# A minibinder on the helical face of FliJ

The surface covered by this binder was a strip along two helices of the flagellar protein FliJ from Thiomicrospira, with aromatic and aliphatic side chains lying among polar and charged ones. All structures and binding outcomes described here were computed by a predictive model rather than measured.

Target sequence: MSWTRRIERLARLREWAEQERDQLYAEVTVLEQQKQELYTQVQQLQDYLSEYVGNAHQEVSFVSQLLAQNIFVERLNQAIEATQAKVPPIDEKIQGLTGVLAEKQQRVKLLEILHERWCQNREVHLSKQEQQMLDDWVQQKNSQKS

Starting binder, 76 residues: MLSKKEAIKELEKLVDELLPDSDSDEVAFLKQLLFYGVRNGNPDKAIPVLKIQFQNFPNPNADEIIREVKKIFEKL

The two are predicted to dock like this:
Amino acid sequence: MSWTRRIERLARLREWAEQERDQLYAEVTVLEQQKQELYTQVQQLQDYLSEYVGNAHQEVSFVSQLLAQNIFVERLNQAIEATQAKVPPIDEKIQGLTGVLAEKQQRVKLLEILHERWCQNREVHLSKQEQQMLDDWVQQKNSQKS
Amino acid sequence: MLSKKEAIKELEKLVDELLPDSDSDEVAFLKQLLFYGVRNGNPDKAIPVLKIQFQNFPNPNADEIIREVKKIFEKL
Repeated sequence: MSWTRRIERLARLREWAEQERDQLYAEVTVLEQQKQELYTQVQQLQDYLSEYVGNAHQEVSFVSQLLAQNIFVERLNQAIEATQAKVPPIDEKIQGLTGVLAEKQQRVKLLEILHERWCQNREVHLSKQEQQMLDDWVQQKNSQKS
Repeated sequence: MLSKKEAIKELEKLVDELLPDSDSDEVAFLKQLLFYGVRNGNPDKAIPVLKIQFQNFPNPNADEIIREVKKIFEKL
């Protein structure tokens, strides 16, 4: 197999490995964005609850109003808990994909090293050929004087 | 332009019309969420809470409720 074909093959393999890595990285990024959105939702619920509780004493006139306030606070806390419960499954997916991503990055690095190695081998070979051609030209010049 | 009292009446009608089969506690929660938003809070803060509620407890009319609530809040 020629130097050029080996270098081209390594370039295609590296491109394929980079595409696989980039796809996994995109998947992890989407999951991390979903997790950040869940944290934002929890904060929104907590802020609303804090504001509501701080203002509740100003509006109470009847027992039915107290019951409605208690139901609201209880259900808002349940919404906070339900939202927080969505995070652990996402963390498990991220952990699994991050392990696979590390493996794909190692493969990209290996293919980068091999590609550079073959490019260096080609340069050494081309330099030897160029020196031989120069040596042949000098020899030819000396023969013409004769 | 709507007064707060008029907005609360429209919100009550909206919830009762679009959630006729919902649990009484869920209806009470949604009414309290929206009425507090109008009376004493920032109505714009109620919208994210409403969306999160429907993400946790799906309802086929959720998108319509959100749209109509936004329309009522815009009239305040």

The binder presented its second and third helices. Helix 2 lay across the target's Tyr48, Tyr52 and Phe72, while helix 3 ran past the target's Tyr48, Leu45 and Gln41 and reached Thr83 and Lys86. At each step, a script made replacements in the best design so far, the incumbent, and the variant was compared with it.

## 1. Q32V and I52V

Modeling suggested that with Q32V and I52V the binder retained its affinity. In helix 2, Gln32 had hydrogen-bonded to the target's Tyr52 and leaned on Phe72; valine gave up the bond but made nonpolar contact with both rings and Ala68. In helix 3, Val52 still reached the target's Gln41 and Leu45, as isoleucine had. New contacts from nearby binder residues to the target's Ile71 and Arg75 may have offset the lost bond. The starting design remained the incumbent.

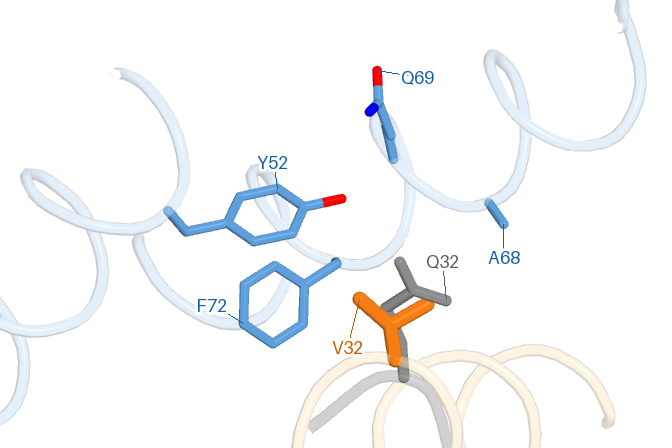
Q32V, with the old side chain gray, the new one orange, and the target's Tyr52, Ala68, Gln69 and Phe72 blue. Only one of the repeated predictions is pictured each time, with dashes for its possible hydrogen bonds; some don't hold up in repeat predictions, and the text doesn't count them.

## 2. E26D and A46L

E26D with A46L, set against the incumbent, came off worse in predicted binding. In helix 2, Asp26 formed a salt bridge with the target's Arg75, which glutamate had only grazed. In helix 3, Leu46 met the target's Tyr48 as alanine had, but the binder's Lys45 lost its hold on that ring. The larger side chain may have crowded the site, although the replacements were not tested separately.

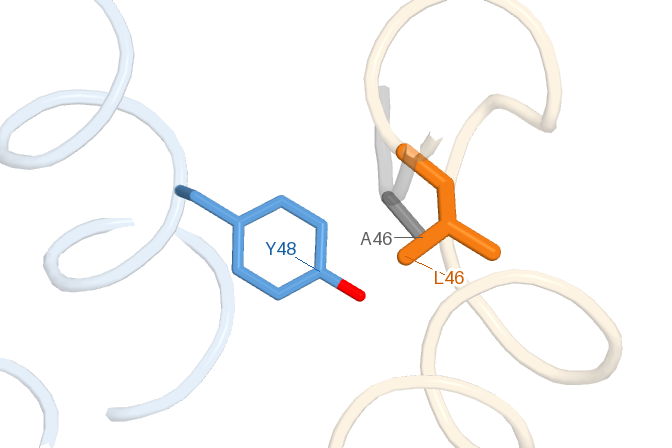
A46L beside the target's Tyr48.

## 3. A46F and N56I

The A46F and N56I pair was predicted to reduce affinity sharply. The model could not place this variant reliably, so its contacts were unknown. Phenylalanine put a large ring where Ala46 had sat against the target's Tyr48, and isoleucine could not make the hydrogen bonds that Asn56, at the end of helix 3, had made to the target's Thr83 and Lys86. Either could have contributed, and neither was kept.

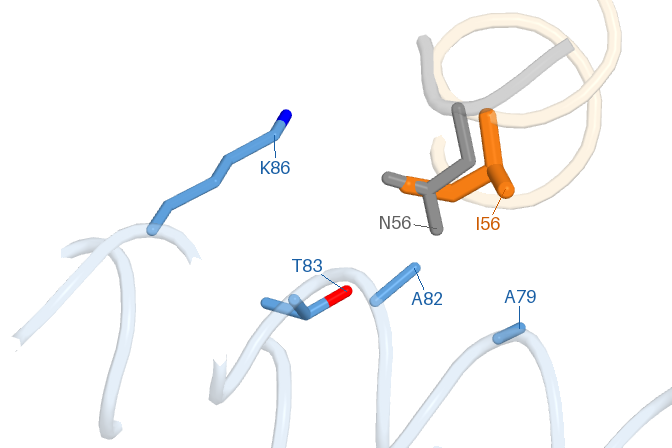
N56I with the target's Ala79, Ala82, Thr83 and Lys86.

## 4. Y36R and N42Y

With Y36R and N42Y, modeled affinity held about steady. Tyr36, in helix 2, had lain against the target's Tyr48, Tyr52 and Asn55 and hydrogen-bonded to Asn55 and the Glu51 backbone. Arginine kept the Tyr52 contact and bonded to Tyr48 instead, while the backbone bonds from the binder's Leu33 and Gly37 to that tyrosine disappeared. Loop residue 42, formerly brushing the target's Glu51, made no lasting contact as tyrosine. The rearranged network apparently served about as well, and the incumbent stayed.

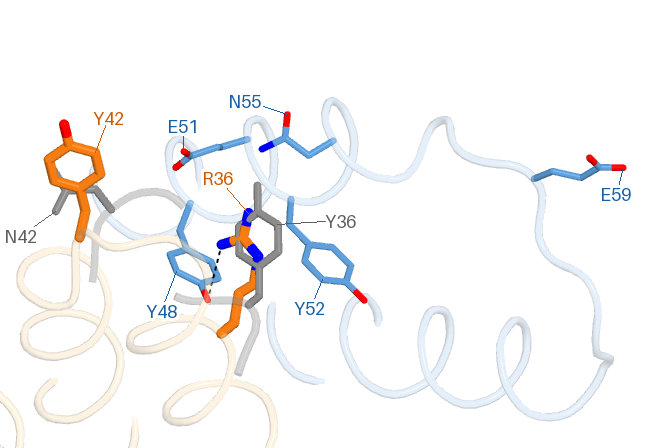
Y36R and N42Y with the target's Tyr48, Glu51, Tyr52, Asn55 and Glu59.

## 5. D25V and V49D

Between the D25V and V49D variant and the incumbent, predicted binding favored the incumbent by a wide margin. No dependable arrangement of the complex emerged. Asp25, in helix 2, had been only a fringe neighbor of the target's Arg75, whereas Val49, in helix 3, had rested on the target's Leu45 and Tyr48. A carboxylate pays heavily to shed its water in such a nonpolar spot, making V49D the likelier cause.

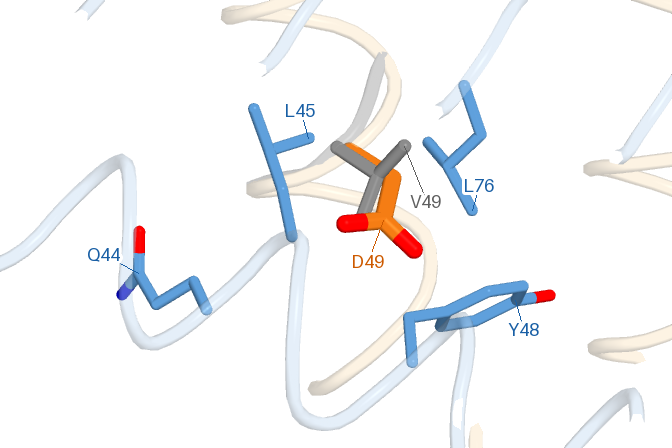
V49D, laid onto the earlier design's pose, with the target's Gln44, Leu45, Tyr48 and Leu76.

## 6. Y36S and N40S

Y36S with N40S was affinity-neutral in the model. Like arginine before it, Ser36 hydrogen-bonded to the target's Tyr48 and touched Tyr52, without the old bonds to Glu51 and Asn55. Ser40, also in helix 2, stayed as marginal to those last two residues as asparagine had been. The binder's Lys45 and Ala46 slipped off the target's Tyr48. Position 36 seemed to accept polar side chains of very different sizes, but the incumbent was unchanged.

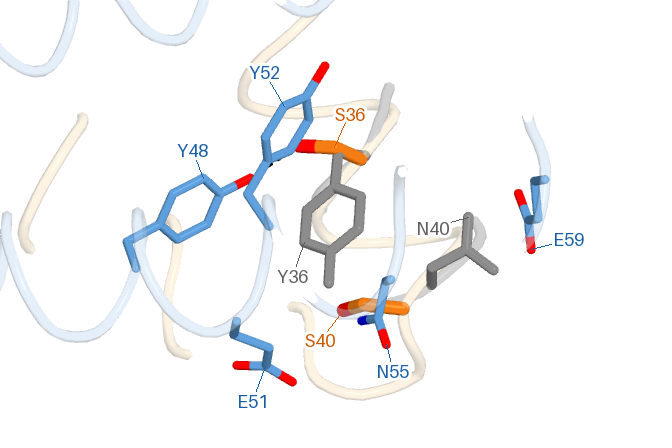
Y36S and N40S with the target's Tyr48, Glu51, Tyr52, Asn55 and Glu59.

## 7. F29Y and Q32E

Modeling suggested that, upon F29Y and Q32E, the binder gained affinity. Tyr29, in helix 2, occupied the same patch as phenylalanine, against the target's Phe72, Arg75 and Leu76. Glu32 kept the hydrogen bond to the target's Tyr52 and the contact with Phe72, and now also lay against Tyr52. A carboxylate is a good acceptor for a phenolic hydroxyl, which may explain the gain, though the two replacements came together. The binder's Pro48 drew away from the target's Gln44. This variant became the incumbent.

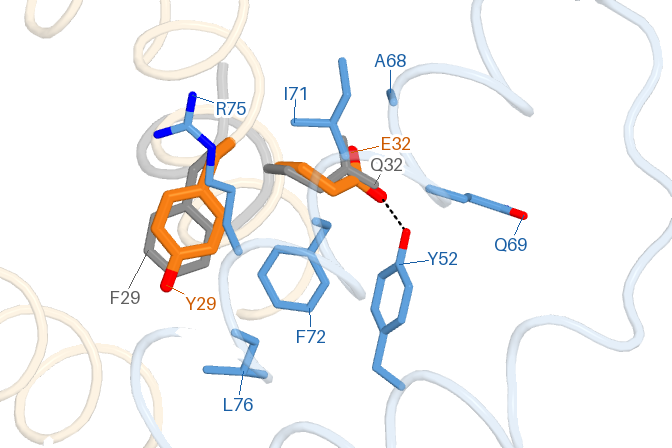
F29Y and Q32E with the target's Tyr52, Ala68, Gln69, Ile71, Phe72, Arg75 and Leu76.

## 8. G37E and K45M

G37E with K45M, compared with the new incumbent, fell far behind in predicted binding. Gly37, in helix 2, had bonded to the target's Tyr48 through its backbone. Glutamate also bonded to that tyrosine but brought a negative charge close to the target's Glu51. In helix 3, Met45 lay against the target's Asp47 and Tyr48, without lysine's salt bridge to Glu51. Together they exchanged an attraction for a repulsion, a plausible reason for so large a loss.

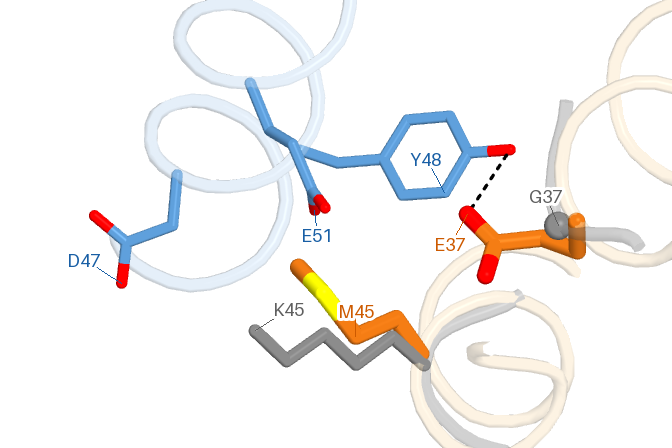
K45M and G37E with the target's Asp47, Tyr48 and Glu51.

## 9. E26T and F57E

The E26T and F57E pair was computed to be affinity-neutral. Thr26 hydrogen-bonded to the target's Arg75, improving on glutamate's glancing contact. In the loop after helix 3, Glu57 traded phenylalanine's contact with the target's Ala79 for a salt bridge to Arg75, while the binder's Asp23 lost its own bridge to that residue. The arginine seemed simply to have changed partners, and the incumbent stood.

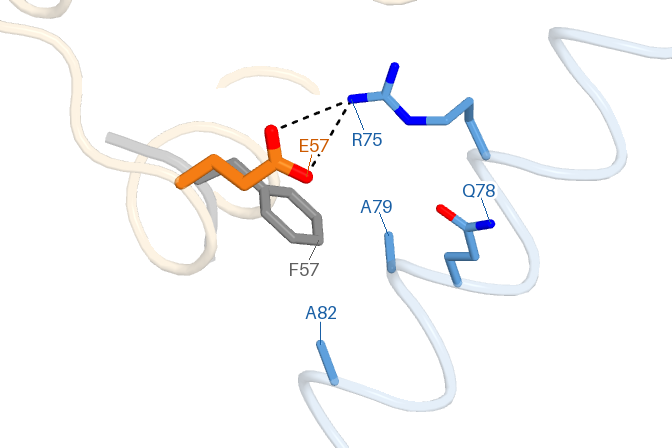
F57E with the target's Arg75, Gln78, Ala79 and Ala82.

## 10. D25E and E32Y

With D25E and E32Y, the binder lost modeled affinity. Asp25 had rested against the target's Ile71; the longer glutamate bridged to Arg75 instead. Tyr32 touched the target's Tyr52, Gln69 and Phe72 but lacked the hydrogen bond to Tyr52. New bonds from the binder's Tyr36 and Asn42 did not rescue the variant. Since valine had lost the same bond in step 1 without evident cost, the ring's bulk, the missing charge or the change at 25 may have mattered.

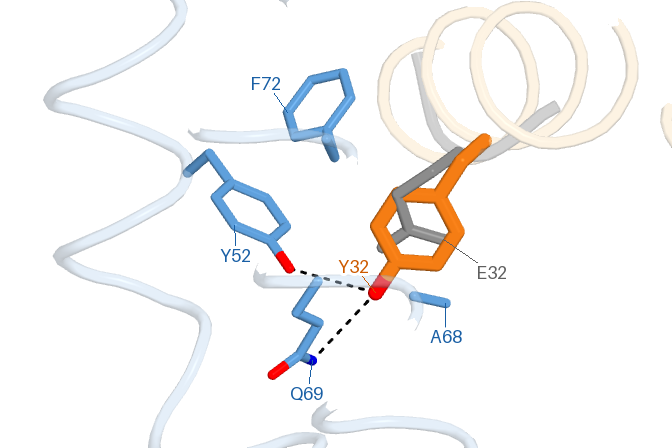
E32Y with the target's Tyr52, Ala68, Gln69 and Phe72.

## 11. L33I and N56I

For L33I with N56I, the predicted advantage went to the incumbent. Ile33, in helix 2, preserved leucine's backbone bond to the target's Tyr48 and its contact with Phe72, and also touched the Tyr48 ring. Asn56 had been hydrogen-bonding to the target's Thr83, Lys86 and Ala79 backbone; isoleucine merely rested against Ala79 and Ala82. Losing those bonds probably hurt, though the binder's Asp23 and Tyr29 also let go of the target's Arg75 and Leu76, respectively. The milder loss than in step 3 suggested that Phe46 had added to the damage there.

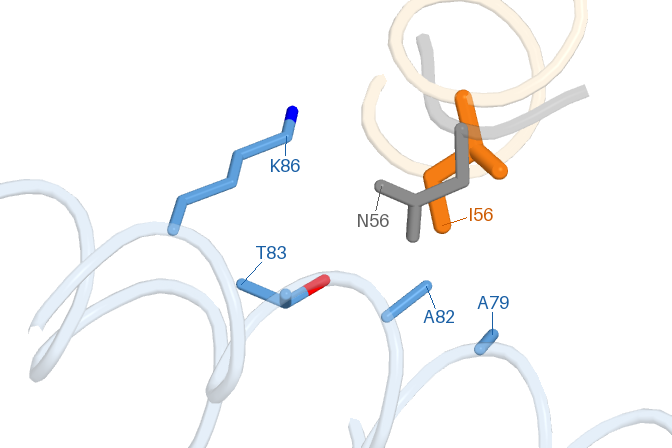
N56I with the target's Ala79, Ala82, Thr83 and Lys86.

## 12. L33I and N56S

L33I with N56S was an affinity-reducing change in the model. Ile33 behaved as before, and the bridge from the binder's Asp23 to the target's Arg75 again vanished. Serine, though polar, seemed too short to replace asparagine's hydrogen bonds and only skimmed the target's Lys86. This fitted a need for both reach and polarity at 56, but the two variants shared L33I, so a cost from that β-branched residue remained possible. Neither was carried forward.

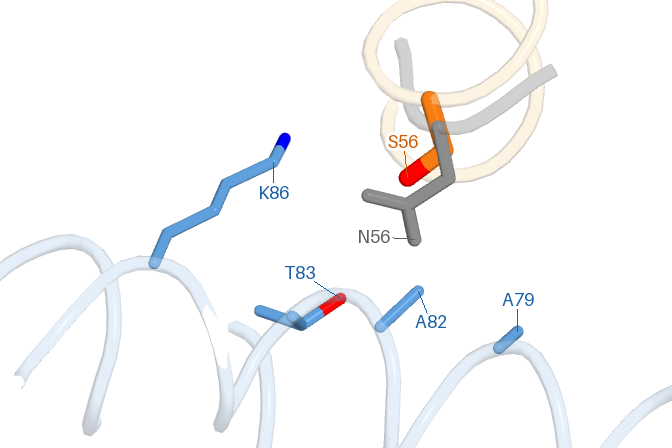
N56S with the target's Ala79, Ala82, Thr83 and Lys86.

## 13. A28I and P48T

Modeling indicated that A28I and P48T raised the binder's affinity. Ala28, in helix 2, had scarcely reached the target's Ile71, whereas isoleucine settled against both Ile71 and Ala68. In helix 3, Thr48 restored the contact with the target's Gln44 that proline had largely lost. Covering more nonpolar surface could account for the gain, as could the more accommodating residue at 48; the shares were not separable. Both replacements passed into the new incumbent.

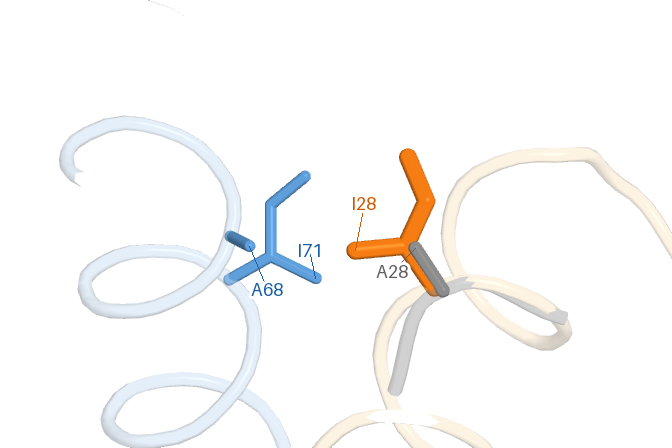
A28I with the target's Ala68 and Ile71.

## 14. E26D and Y29F

E26D with Y29F tied with the incumbent in predicted binding and was not adopted. Asp26 again turned a faint contact with the target's Arg75 into a salt bridge, and Phe29 met the target's Phe72, Arg75 and Leu76 just as tyrosine had. The binder's Tyr36, Gly37 and Ala46 lost some contact with the target's Glu51 or Tyr48. The tolerance of Asp26 here made Leu46 the likelier liability in step 2.

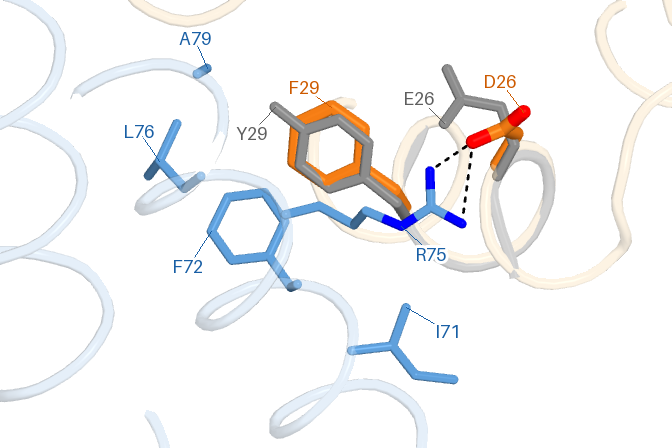
Y29F and E26D with the target's Ile71, Phe72, Arg75, Leu76 and Ala79.

## 15. E26D and N42K

The E26D and N42K variant was affinity-neutral by prediction. Asp26 bridged to the target's Arg75 once more. Lys42, where asparagine had made no stable contact, came only to the edge of the target's Glu51, and the binder's Ala46 left the target's Tyr48. Charge pairs exposed to water often yield little, which may be why the incumbent was not displaced.

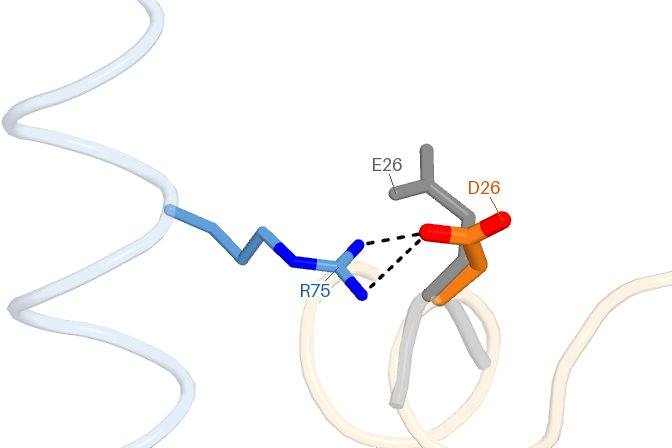
E26D beside the target's Arg75.

## 16. Y29F and N42K

With Y29F and N42K, the binder kept its modeled affinity. Phe29 reproduced tyrosine's contacts with the target's Phe72, Arg75 and Leu76, and Lys42 again approached the target's Glu51 only loosely. The ring at 29 appeared to matter more than its hydroxyl, pointing indirectly to Glu32 as the useful replacement in step 7. The incumbent stayed.

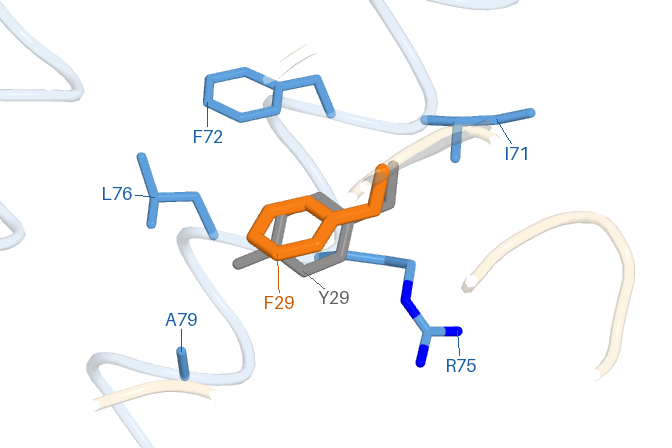
Y29F with the target's Ile71, Phe72, Arg75, Leu76 and Ala79.

## 17. Y29F and R67K

Y29F with R67K drew level with the incumbent in computed binding, without replacing it. Position 67, in helix 4, had no persistent target contact as either arginine or lysine, and Phe29 held its usual patch. The binder's Tyr36 no longer lay against the target's Glu51, and Gly37 lost its bond to the target's Tyr48, apparently at little cost.

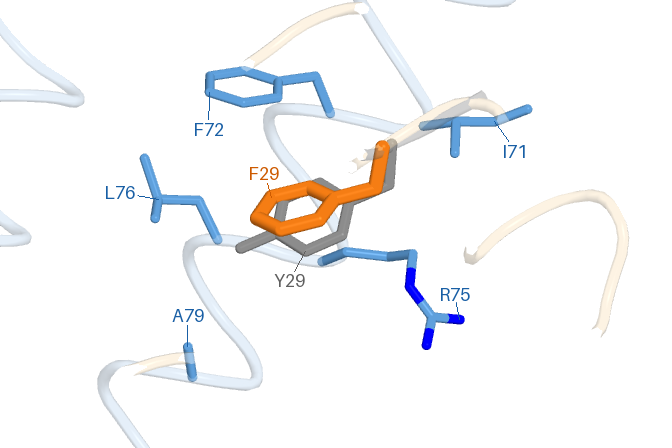
Y29F with the target's Ile71, Phe72, Arg75, Leu76 and Ala79.

## 18. D23P and E26D

D23P with E26D was predicted to leave affinity about the same. Proline, in the loop before helix 2, abolished the salt bridge from position 23 to the target's Arg75, while Asp26 supplied one that glutamate had not. As in step 9, the arginine seemed indifferent to which acid served it, and the incumbent remained.

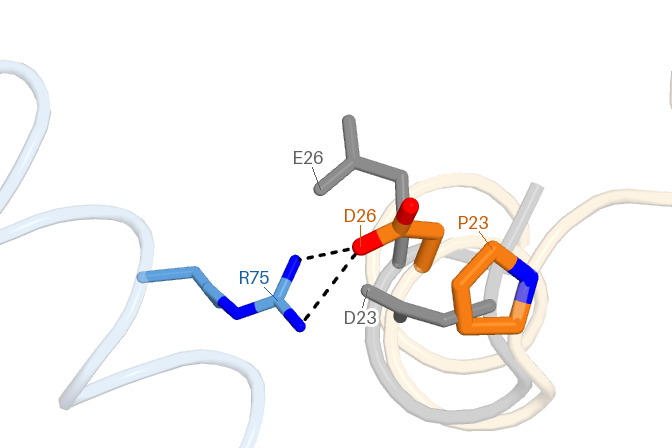
E26D and D23P with the target's Arg75.

## What the target wants from a binder

The best design came from step 13 and carried A28I, F29Y, Q32E and P48T. It was predicted to bind better than the start, with a confidently modeled interface.

Final binder: MLSKKEAIKELEKLVDELLPDSDSDEVIYLKELLFYGVRNGNPDKAITVLKIQFQNFPNPNADEIIREVKKIFEKL

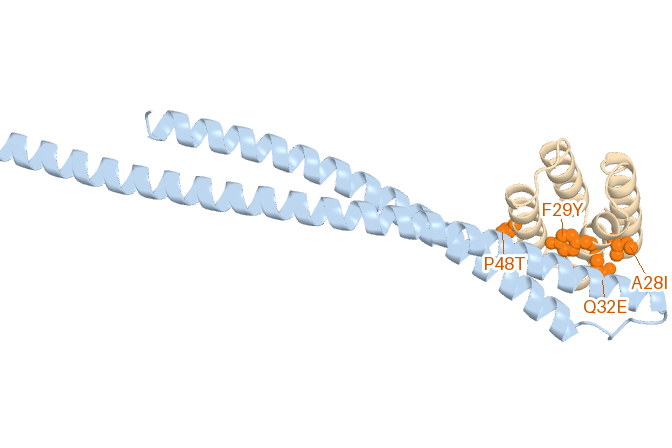
The final complex, with the target pale blue, the binder pale orange, and side chains that differ from the start as orange spheres.

Because replacements came in pairs, preferences at single positions remain inferences. The predictions favor a nonpolar center: an aromatic ring at binder position 29 against the target's Phe72, Arg75 and Leu76, leucine at 33 against Tyr48 and Phe72, and aliphatic side chains at 49 and 52 over Leu45. They also favor isoleucine at 28, covering the target's Ala68 and Ile71, together with threonine at 48 beside Gln44.

Around that center, they favor glutamate at binder position 32 for the target's Tyr52, lysine at 45 for Glu51, and asparagine at 56 for Thr83 and Lys86, with small residues at 37 and 46 next to Tyr48. Binder positions 26, 36 and 42 were permissive, and giving the target's Arg75 further acidic partners brought no predicted gain.

The changes to avoid, on these predictions, are bulk at binder position 46, a charge at 49, tyrosine at 32, loss of the hydrogen bonds at 56, and an acid placed beside the target's Glu51 while its lysine partner is removed.